# Mutating a minibinder against a Bacillales transcriptional regulator

The binder covers a largely helical surface of a transcriptional regulator from Bacillales, where hydrophobic side chains near both ends of the chain lie alongside a histidine, an exposed glycine and scattered charges. All structures and binding outcomes here come from computation, and none is an experimental measurement.

Target sequence: MAMEIEQMVKIHKALGDRTRYLIMQSVIKNKSICPGMLCEEMQNVASSTMSHHLRLLADSGLIIPEKQGTYIFYRPNQPIVDLFFQDI

Starting binder, 70 residues: QPPSEKERKRFKKLLDEIIKSKEKNSDSSQSPGIKEIKKEVKEEVKKKNYDMRKVLLKMQKKWGDVLLNN

Here is the predicted structure of the unmutated complex.
Amino acid sequence: MAMEIEQMVKIHKALGDRTRYLIMQSVIKNKSICPGMLCEEMQNVASSTMSHHLRLLADSGLIIPEKQGTYIFYRPNQPIVDLFFQDI
Amino acid sequence: QPPSEKERKRFKKLLDEIIKSKEKNSDSSQSPGIKEIKKEVKEEVKKKNYDMRKVLLKMQKKWGDVLLNN
């Protein structure tokens, strides 16, 4: 509970888009996922648009990029996710 | 410990930024879910002893419900 209100605002803005919210649910469920896998799940989202969404989510601190060979995978930043997705 | 007048003004500005951001990303700023969230947030910040972090967390939870169910 030591997170600054300004970071919470940034997270709110990142989660204000339905597509980005759905991306977060997929990242949380899969524990690790790359943009290609996300585009297969969400066929209505072009790859360039997906990359833009992932950049915004990573900039907010919600997800962490992890390079594996030529691929970049994203995993949830679990302490932040636990705070904002603790309840359904 | 109630927030000071300066803190209340700053927090209101931050809430406006969040709401504007969410309305910009939504096809319908007039959706019942968005209107309800705006109403609830206004009621919470009228209280003398509100907790800014709790307001932000509750708001995001309700926003998630709006996004998933609408």
């Amino acid at each position: 509970m030591a997170m600054e209100i300004e970071q919470m605002v940034k997270i709110h803005k990142a989660l204000g888009d339905r597509t980005r919210y759905l991306i977060m649910q997929s990242v949380i469920k899969n524990k690790s996922i790359c943009p290609g896998m996300l585009c297969e799940e969400m066929q209505n989202v072009a790859s360039s648009t997906m990359s833009h969404h992932l950049r915004l989510l990573a900039d907010s601190g919600l997800i962490i990029p992890e390079k594996q060979g030529t691929y970049i995978f994203y995993r949830p930043n679990q302490p932040i996710v636990d705070l904002f997705f603790q309840d359904i | 410990q109630p927030p000071s007048e300066k803190e209340r003004k700053r927090f209101k500005k931050l809430l406006d930024e969040i709401i504007k951001s969410k309305e910009k990303n939504s096809d319908s700023s007039q959706s019942p879910g968005i209107k309800e969230i705006k109403k609830e947030v206004k009621e919470e910040v009228k209280k003398k002893n509100y907790d800014m972090r709790k307001v932000l967390l509750k708001m995001q939870k309700k926003w998630g419900d709006v996004l998933l169910n609408n």

Mutations are always in the binder. Each variant is made from, and compared with, the best design so far, called the template.

## Lys22 to Tyr, Gln60 to Ala

Does this pair confer improved recognition of the target?

Prediction: Yes, recognition improves, and both mutations enter the template. In helix 1, Lys22 packs on target His12 and hydrogen-bonds to its backbone, whereas Tyr22 lies against target Gly16. In helix 3, Ala60 keeps contact with target His12 and Phe84 but gives up Leu15. An aromatic ring may suit the flat surface glycine leaves, and alanine may ease crowding, but their contributions cannot be separated.

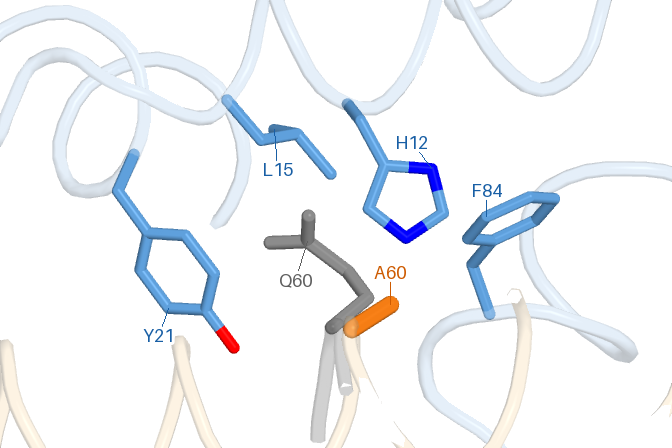
Gln60 to Ala beside target His12, Leu15, Tyr21 and Phe84, with the old side chain gray, the new one orange and target residues blue. In every panel, a dashed line is a polar contact in that particular model; only those that persist from model to model count as bonds in the text.

## Leu14 to Val, Tyr22 to Val

If I introduce these valines into helix 1, does binding go down?

Prediction: Yes, it drops. Leu14 packs on target Val9, which the shorter Val14 only grazes. Val22 still meets target Gly16, but binder Arg10 loses its salt bridge to target Glu6. Valine's shorter reach and weaker helix preference may both matter.

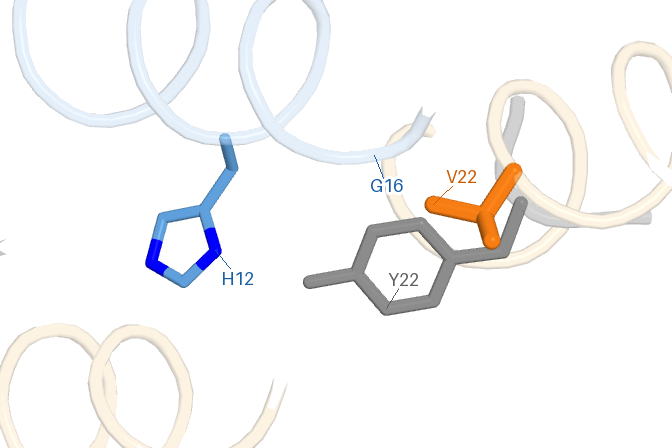
Tyr22 to Val, with target His12 and Gly16.

## Tyr22 to His, Gly64 to Ile

Is complex formation favoured or disfavoured by these mutations?

Prediction: Strongly disfavoured. His22 makes only glancing contact with target His12 and Gly16. In helix 3, Gly64 hardly meets target Tyr21, while Ile64 packs on it and Phe85. The added bulk may hold the helix away, or the loss of tyrosine's packing may dominate.

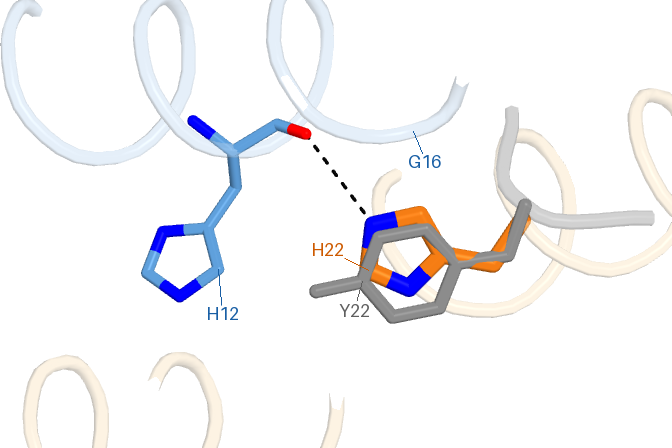
Tyr22 to His, with target His12 and Gly16.

## Tyr22 to Asn, Leu68 to Ile

Is binding diminished in this variant?

Prediction: Yes, greatly. Asn22 still contacts target Gly16. Near the end of helix 3, Ile68 keeps leucine's packing on target Tyr21 and adds Leu22 and a backbone hydrogen bond with Arg18. However, binder Trp63 loses its packing on target Gly16 and its bond to the Leu15 backbone, suggesting a poorer fit nearby.

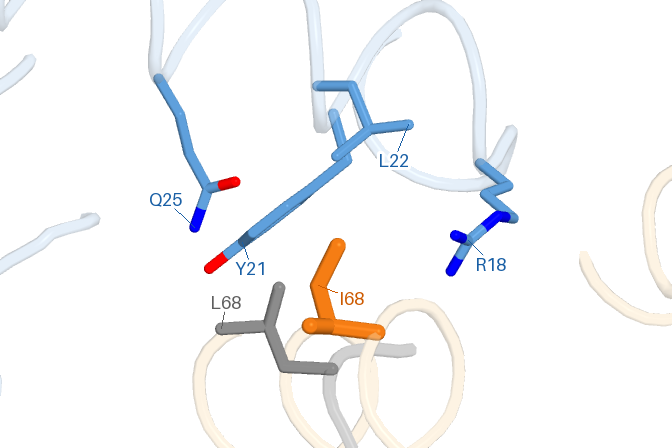
Leu68 to Ile, with target Arg18, Tyr21, Leu22 and Gln25.

## Glu17 to Arg, Lys61 to Leu

Do these mutations improve recognition?

Prediction: No, recognition worsens sharply. Glu17 in helix 1 forms a salt bridge with target Lys13; arginine replaces it with a like charge that scarcely makes contact. In helix 3, Leu61 trades lysine's faint contact with target Asp87 for packing on Gln86. Lost charge complementarity is a plausible cause.

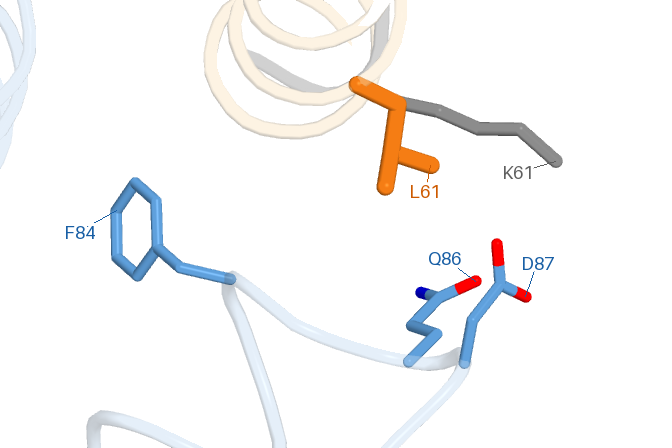
Lys61 to Leu, with target Phe84, Gln86 and Asp87.

## Leu56 to Met, Ala60 to Gln

If I make both changes in helix 3, does binding go down?

Prediction: Yes, it falls. Met56 retains leucine's contacts with target Ile5, Met8 and His12 and adds Val9. The restored Gln60 reaches target Leu15 again, while binder Trp63 shifts its hydrogen bond from that residue's backbone to Gly16's. Longer side chains may fit less comfortably here despite touching more.

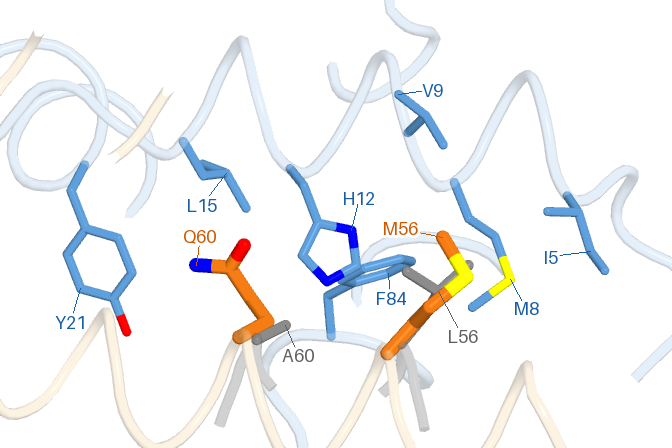
Leu56 to Met and Ala60 to Gln, with target Ile5, Met8, Val9, His12, Leu15 and Phe84.

## Asn25 to Gly, Lys61 to Pro

Do these substitutions favour or disfavour the complex?

Prediction: They heavily disfavour it, and the model cannot place the binder reliably. In the template, Asn25 rests on target Gly16 and Asp17, and Lys61 brushes Asp87. Glycine may loosen helix 1, and proline, lacking a backbone hydrogen-bond donor, may disrupt helix 3.

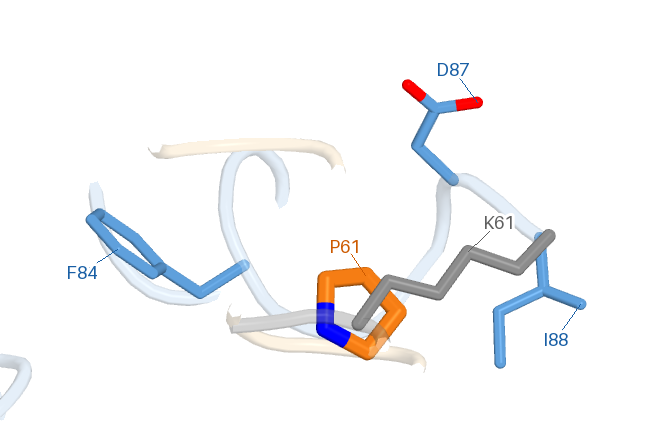
Lys61 to Pro, with target Phe84, Asp87 and Ile88.

## Ala60 to Lys, Asn70 to Gln

Does this variant show diminished binding?

Prediction: Yes, markedly. Lys60 loses alanine's contact with target His12 but packs on Leu15, Tyr21, Phe84 and Phe85, with new hydrogen bonds and a salt bridge to Asp87. Terminal residue 70 only skims target Arg18 either way. Fitting a long, charged side chain among hydrophobic residues may cost more than its contacts return.

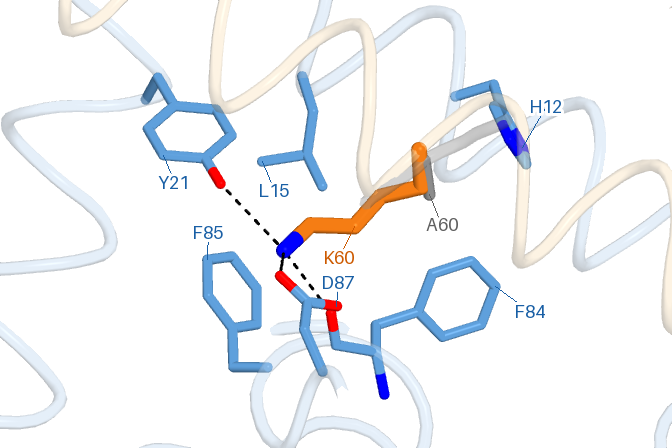
Ala60 to Lys, with target His12, Leu15, Tyr21, Phe84, Phe85 and Asp87.

## Arg53 to Gly, Leu57 to Trp

Does this helix 3 pair confer better recognition?

Prediction: No, recognition is far worse, with no dependable binding arrangement. In the template, Arg53 hydrogen-bonds to the target Met3 backbone and packs on Ile5 and Met8, while Leu57 sits against Met8, Leu83 and Phe84. Glycine removes one side chain, and tryptophan may overfill the other's space.

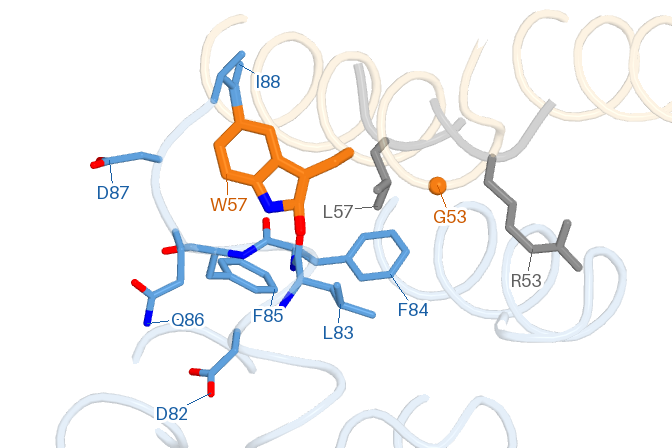
Arg53 to Gly and Leu57 to Trp, with target residues Asp82 through Ile88.

## Tyr22 to Phe, Lys61 to Ala

If I introduce these mutations, does binding go down?

Prediction: Yes, steeply. Phe22 still packs on target Gly16, and Ala61 loses lysine's light touch on Asp87. Binder Trp63 leaves target Leu15 and Gly16 and hydrogen-bonds to His12. The missing hydroxyl or positive charge could matter, though the small local changes hardly explain so large a drop.

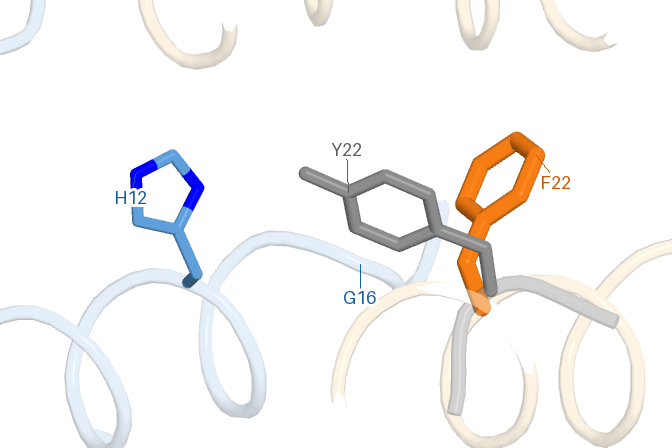
Tyr22 to Phe, with target His12 and Gly16.

## Leu14 to Arg, Asn70 to Arg

Is complex formation favoured or disfavoured by these arginines?

Prediction: Strongly disfavoured. The binder shifts, and neither arginine holds a lasting contact. Leu14's packing on target Val9 disappears, as do binder Arg53's contacts with target Met3 and Ile5. Charge probably suits this hydrophobic spot poorly, and Arg70 may also be repelled by target Arg18.

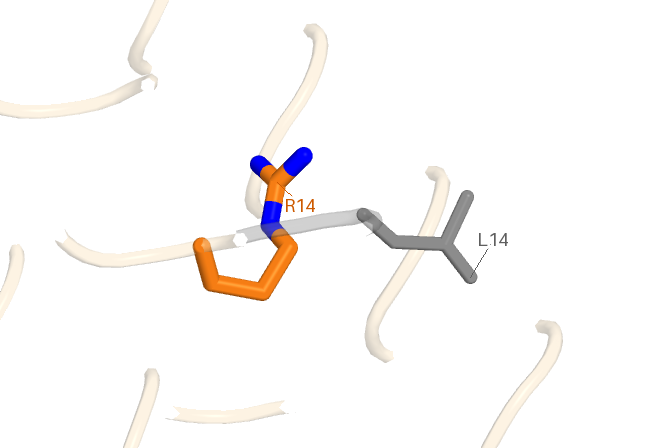
Leu14 to Arg, with the old binder laid onto the new pose and no target residue near enough to draw.

## Glu17 to Gln, Ile18 to Trp

Is binding diminished by these helix 1 changes?

Prediction: Yes, severely, and the binder's placement becomes uncertain. Glutamine lacks the charge for Glu17's salt bridge to target Lys13. Tryptophan may be too large where Ile18 fits against target Val9 and His12.

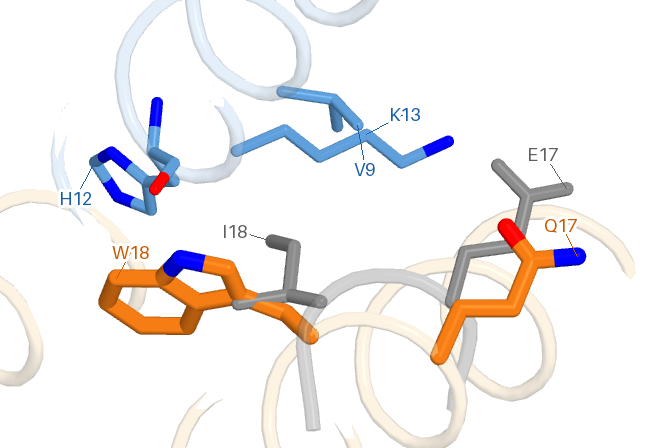
Glu17 to Gln and Ile18 to Trp, with target Val9, His12 and Lys13.

## Gln30 to Leu, Met52 to Pro

Does this pair confer improved recognition?

Prediction: Yes, recognition improves, and both mutations join the template. Before and after, residue 30 in helix 2 only brushes target Arg18, and residue 52 in helix 3 only brushes Ile5. Binder Asn25 loses its packing on target Gly16. The contacts do not explain the gain; proline might steady the early part of helix 3.

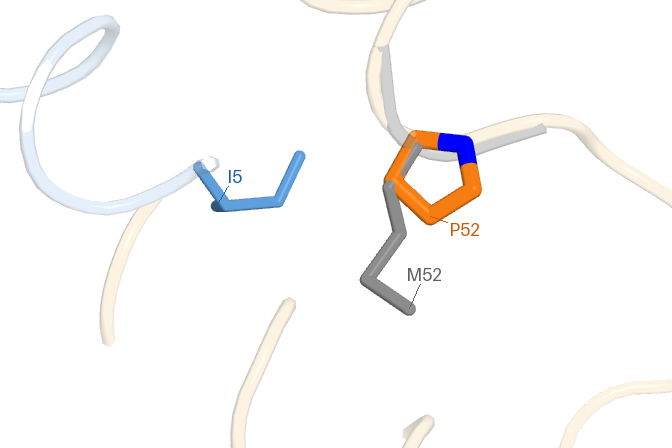
Met52 to Pro, with target Ile5.

## Ile18 to Tyr, Lys61 to Asn

If I make these substitutions, does binding go down?

Prediction: Yes, it plunges, leaving no trustworthy arrangement of the complex. Tyrosine, like tryptophan, may crowd Ile18's place against target Val9 and His12. Neutral Asn61 cannot make the salt bridge that Lys61 forms with target Asp87 in this template.

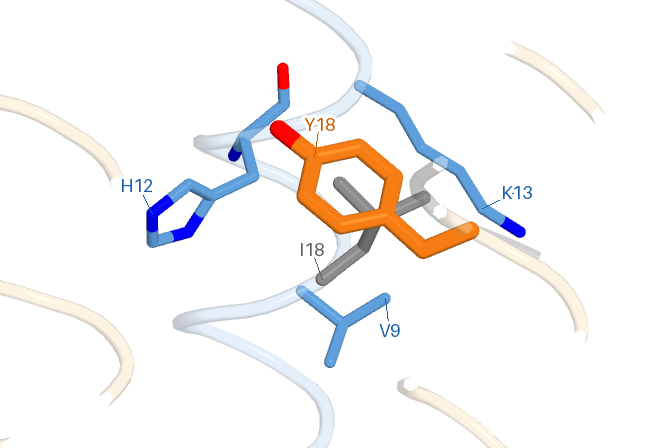
Ile18 to Tyr, with target Val9, His12 and Lys13.

## Arg53 to Ala, Leu67 to Glu

Is the complex favoured or disfavoured by these helix 3 mutations?

Prediction: Heavily disfavoured. Ala53 keeps target Met8 but loses arginine's contacts with Met3 and Ile5. Glu67 preserves leucine's contacts with target Arg18 and Tyr21 and adds a salt bridge to Arg18. That exposed charge pair may not repay the loss of Arg53's contacts and leucine's hydrophobic surface.

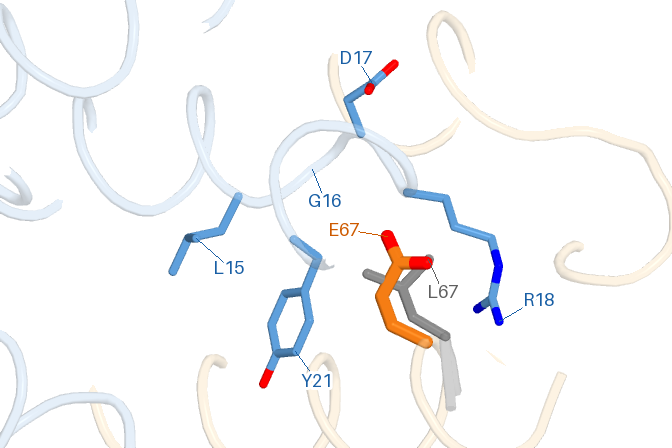
Leu67 to Glu, with target Gly16, Arg18 and Tyr21.

## Leu67 to Arg, Leu68 to Ile

Is binding diminished in this variant?

Prediction: Yes, greatly. Arg67 still packs on target Arg18 and Tyr21 and hydrogen-bonds to the Gly16 backbone, but brings a like charge close to Arg18. Ile68 loses leucine's packing on target Tyr21 and scarcely reaches Gln25. Repulsion and poorer packing may both contribute.

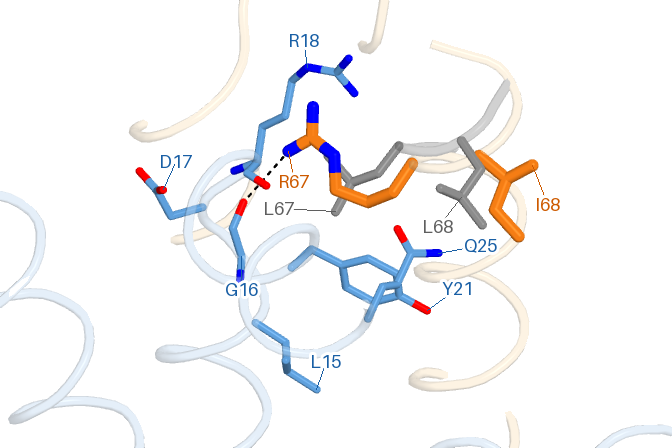
Leu67 to Arg and Leu68 to Ile, with target Gly16, Arg18, Tyr21 and Gln25.

## What the target wants

The best design carries Lys22 to Tyr, Gln30 to Leu, Met52 to Pro and Gln60 to Ala. It is predicted to bind far better than the starting binder, with a confidently modelled interface.

Final sequence: QPPSEKERKRFKKLLDEIIKSYEKNSDSSLSPGIKEIKKEVKEEVKKKNYDPRKVLLKMAKKWGDVLLNN

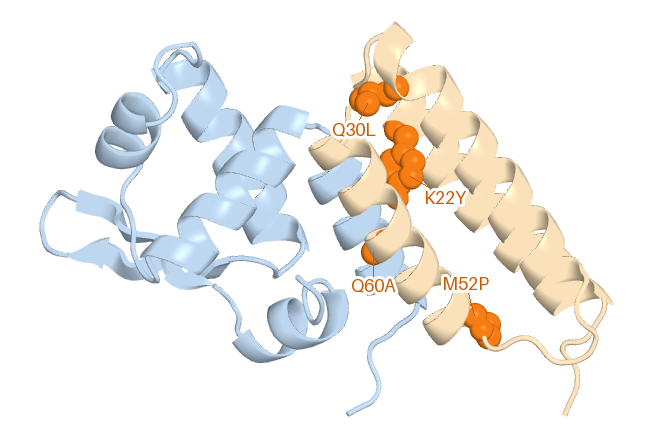
The final complex, with the target pale blue, the binder pale orange and side chains that differ from the start as orange spheres.

Because mutations come in pairs, preferences at single positions are inferences. The predictions favour medium-sized hydrophobic side chains, binder Leu14, Ile18, Leu56 and Leu57, over the target surface formed by Ile5, Met8, Val9, His12, Leu83 and Phe84, with a small Ala60 against Phe84. Binder Tyr22 and Trp63 cover target Gly16 and hydrogen-bond to His12 and the Leu15 backbone, respectively. Binder Leu67 and Leu68 supply nonpolar packing on target Tyr21.

Around this core, the predictions favour keeping binder Arg53's reach to target Met3 and Ile5, and the charge pairs of binder Arg10, Glu17 and Lys61 with target Glu6, Lys13 and Asp87. They argue against large aromatics at binder positions 18 and 57, long side chains at 60, charges at 14 and 67, and proline at 61. Extra contacts alone are a poor guide to predicted binding.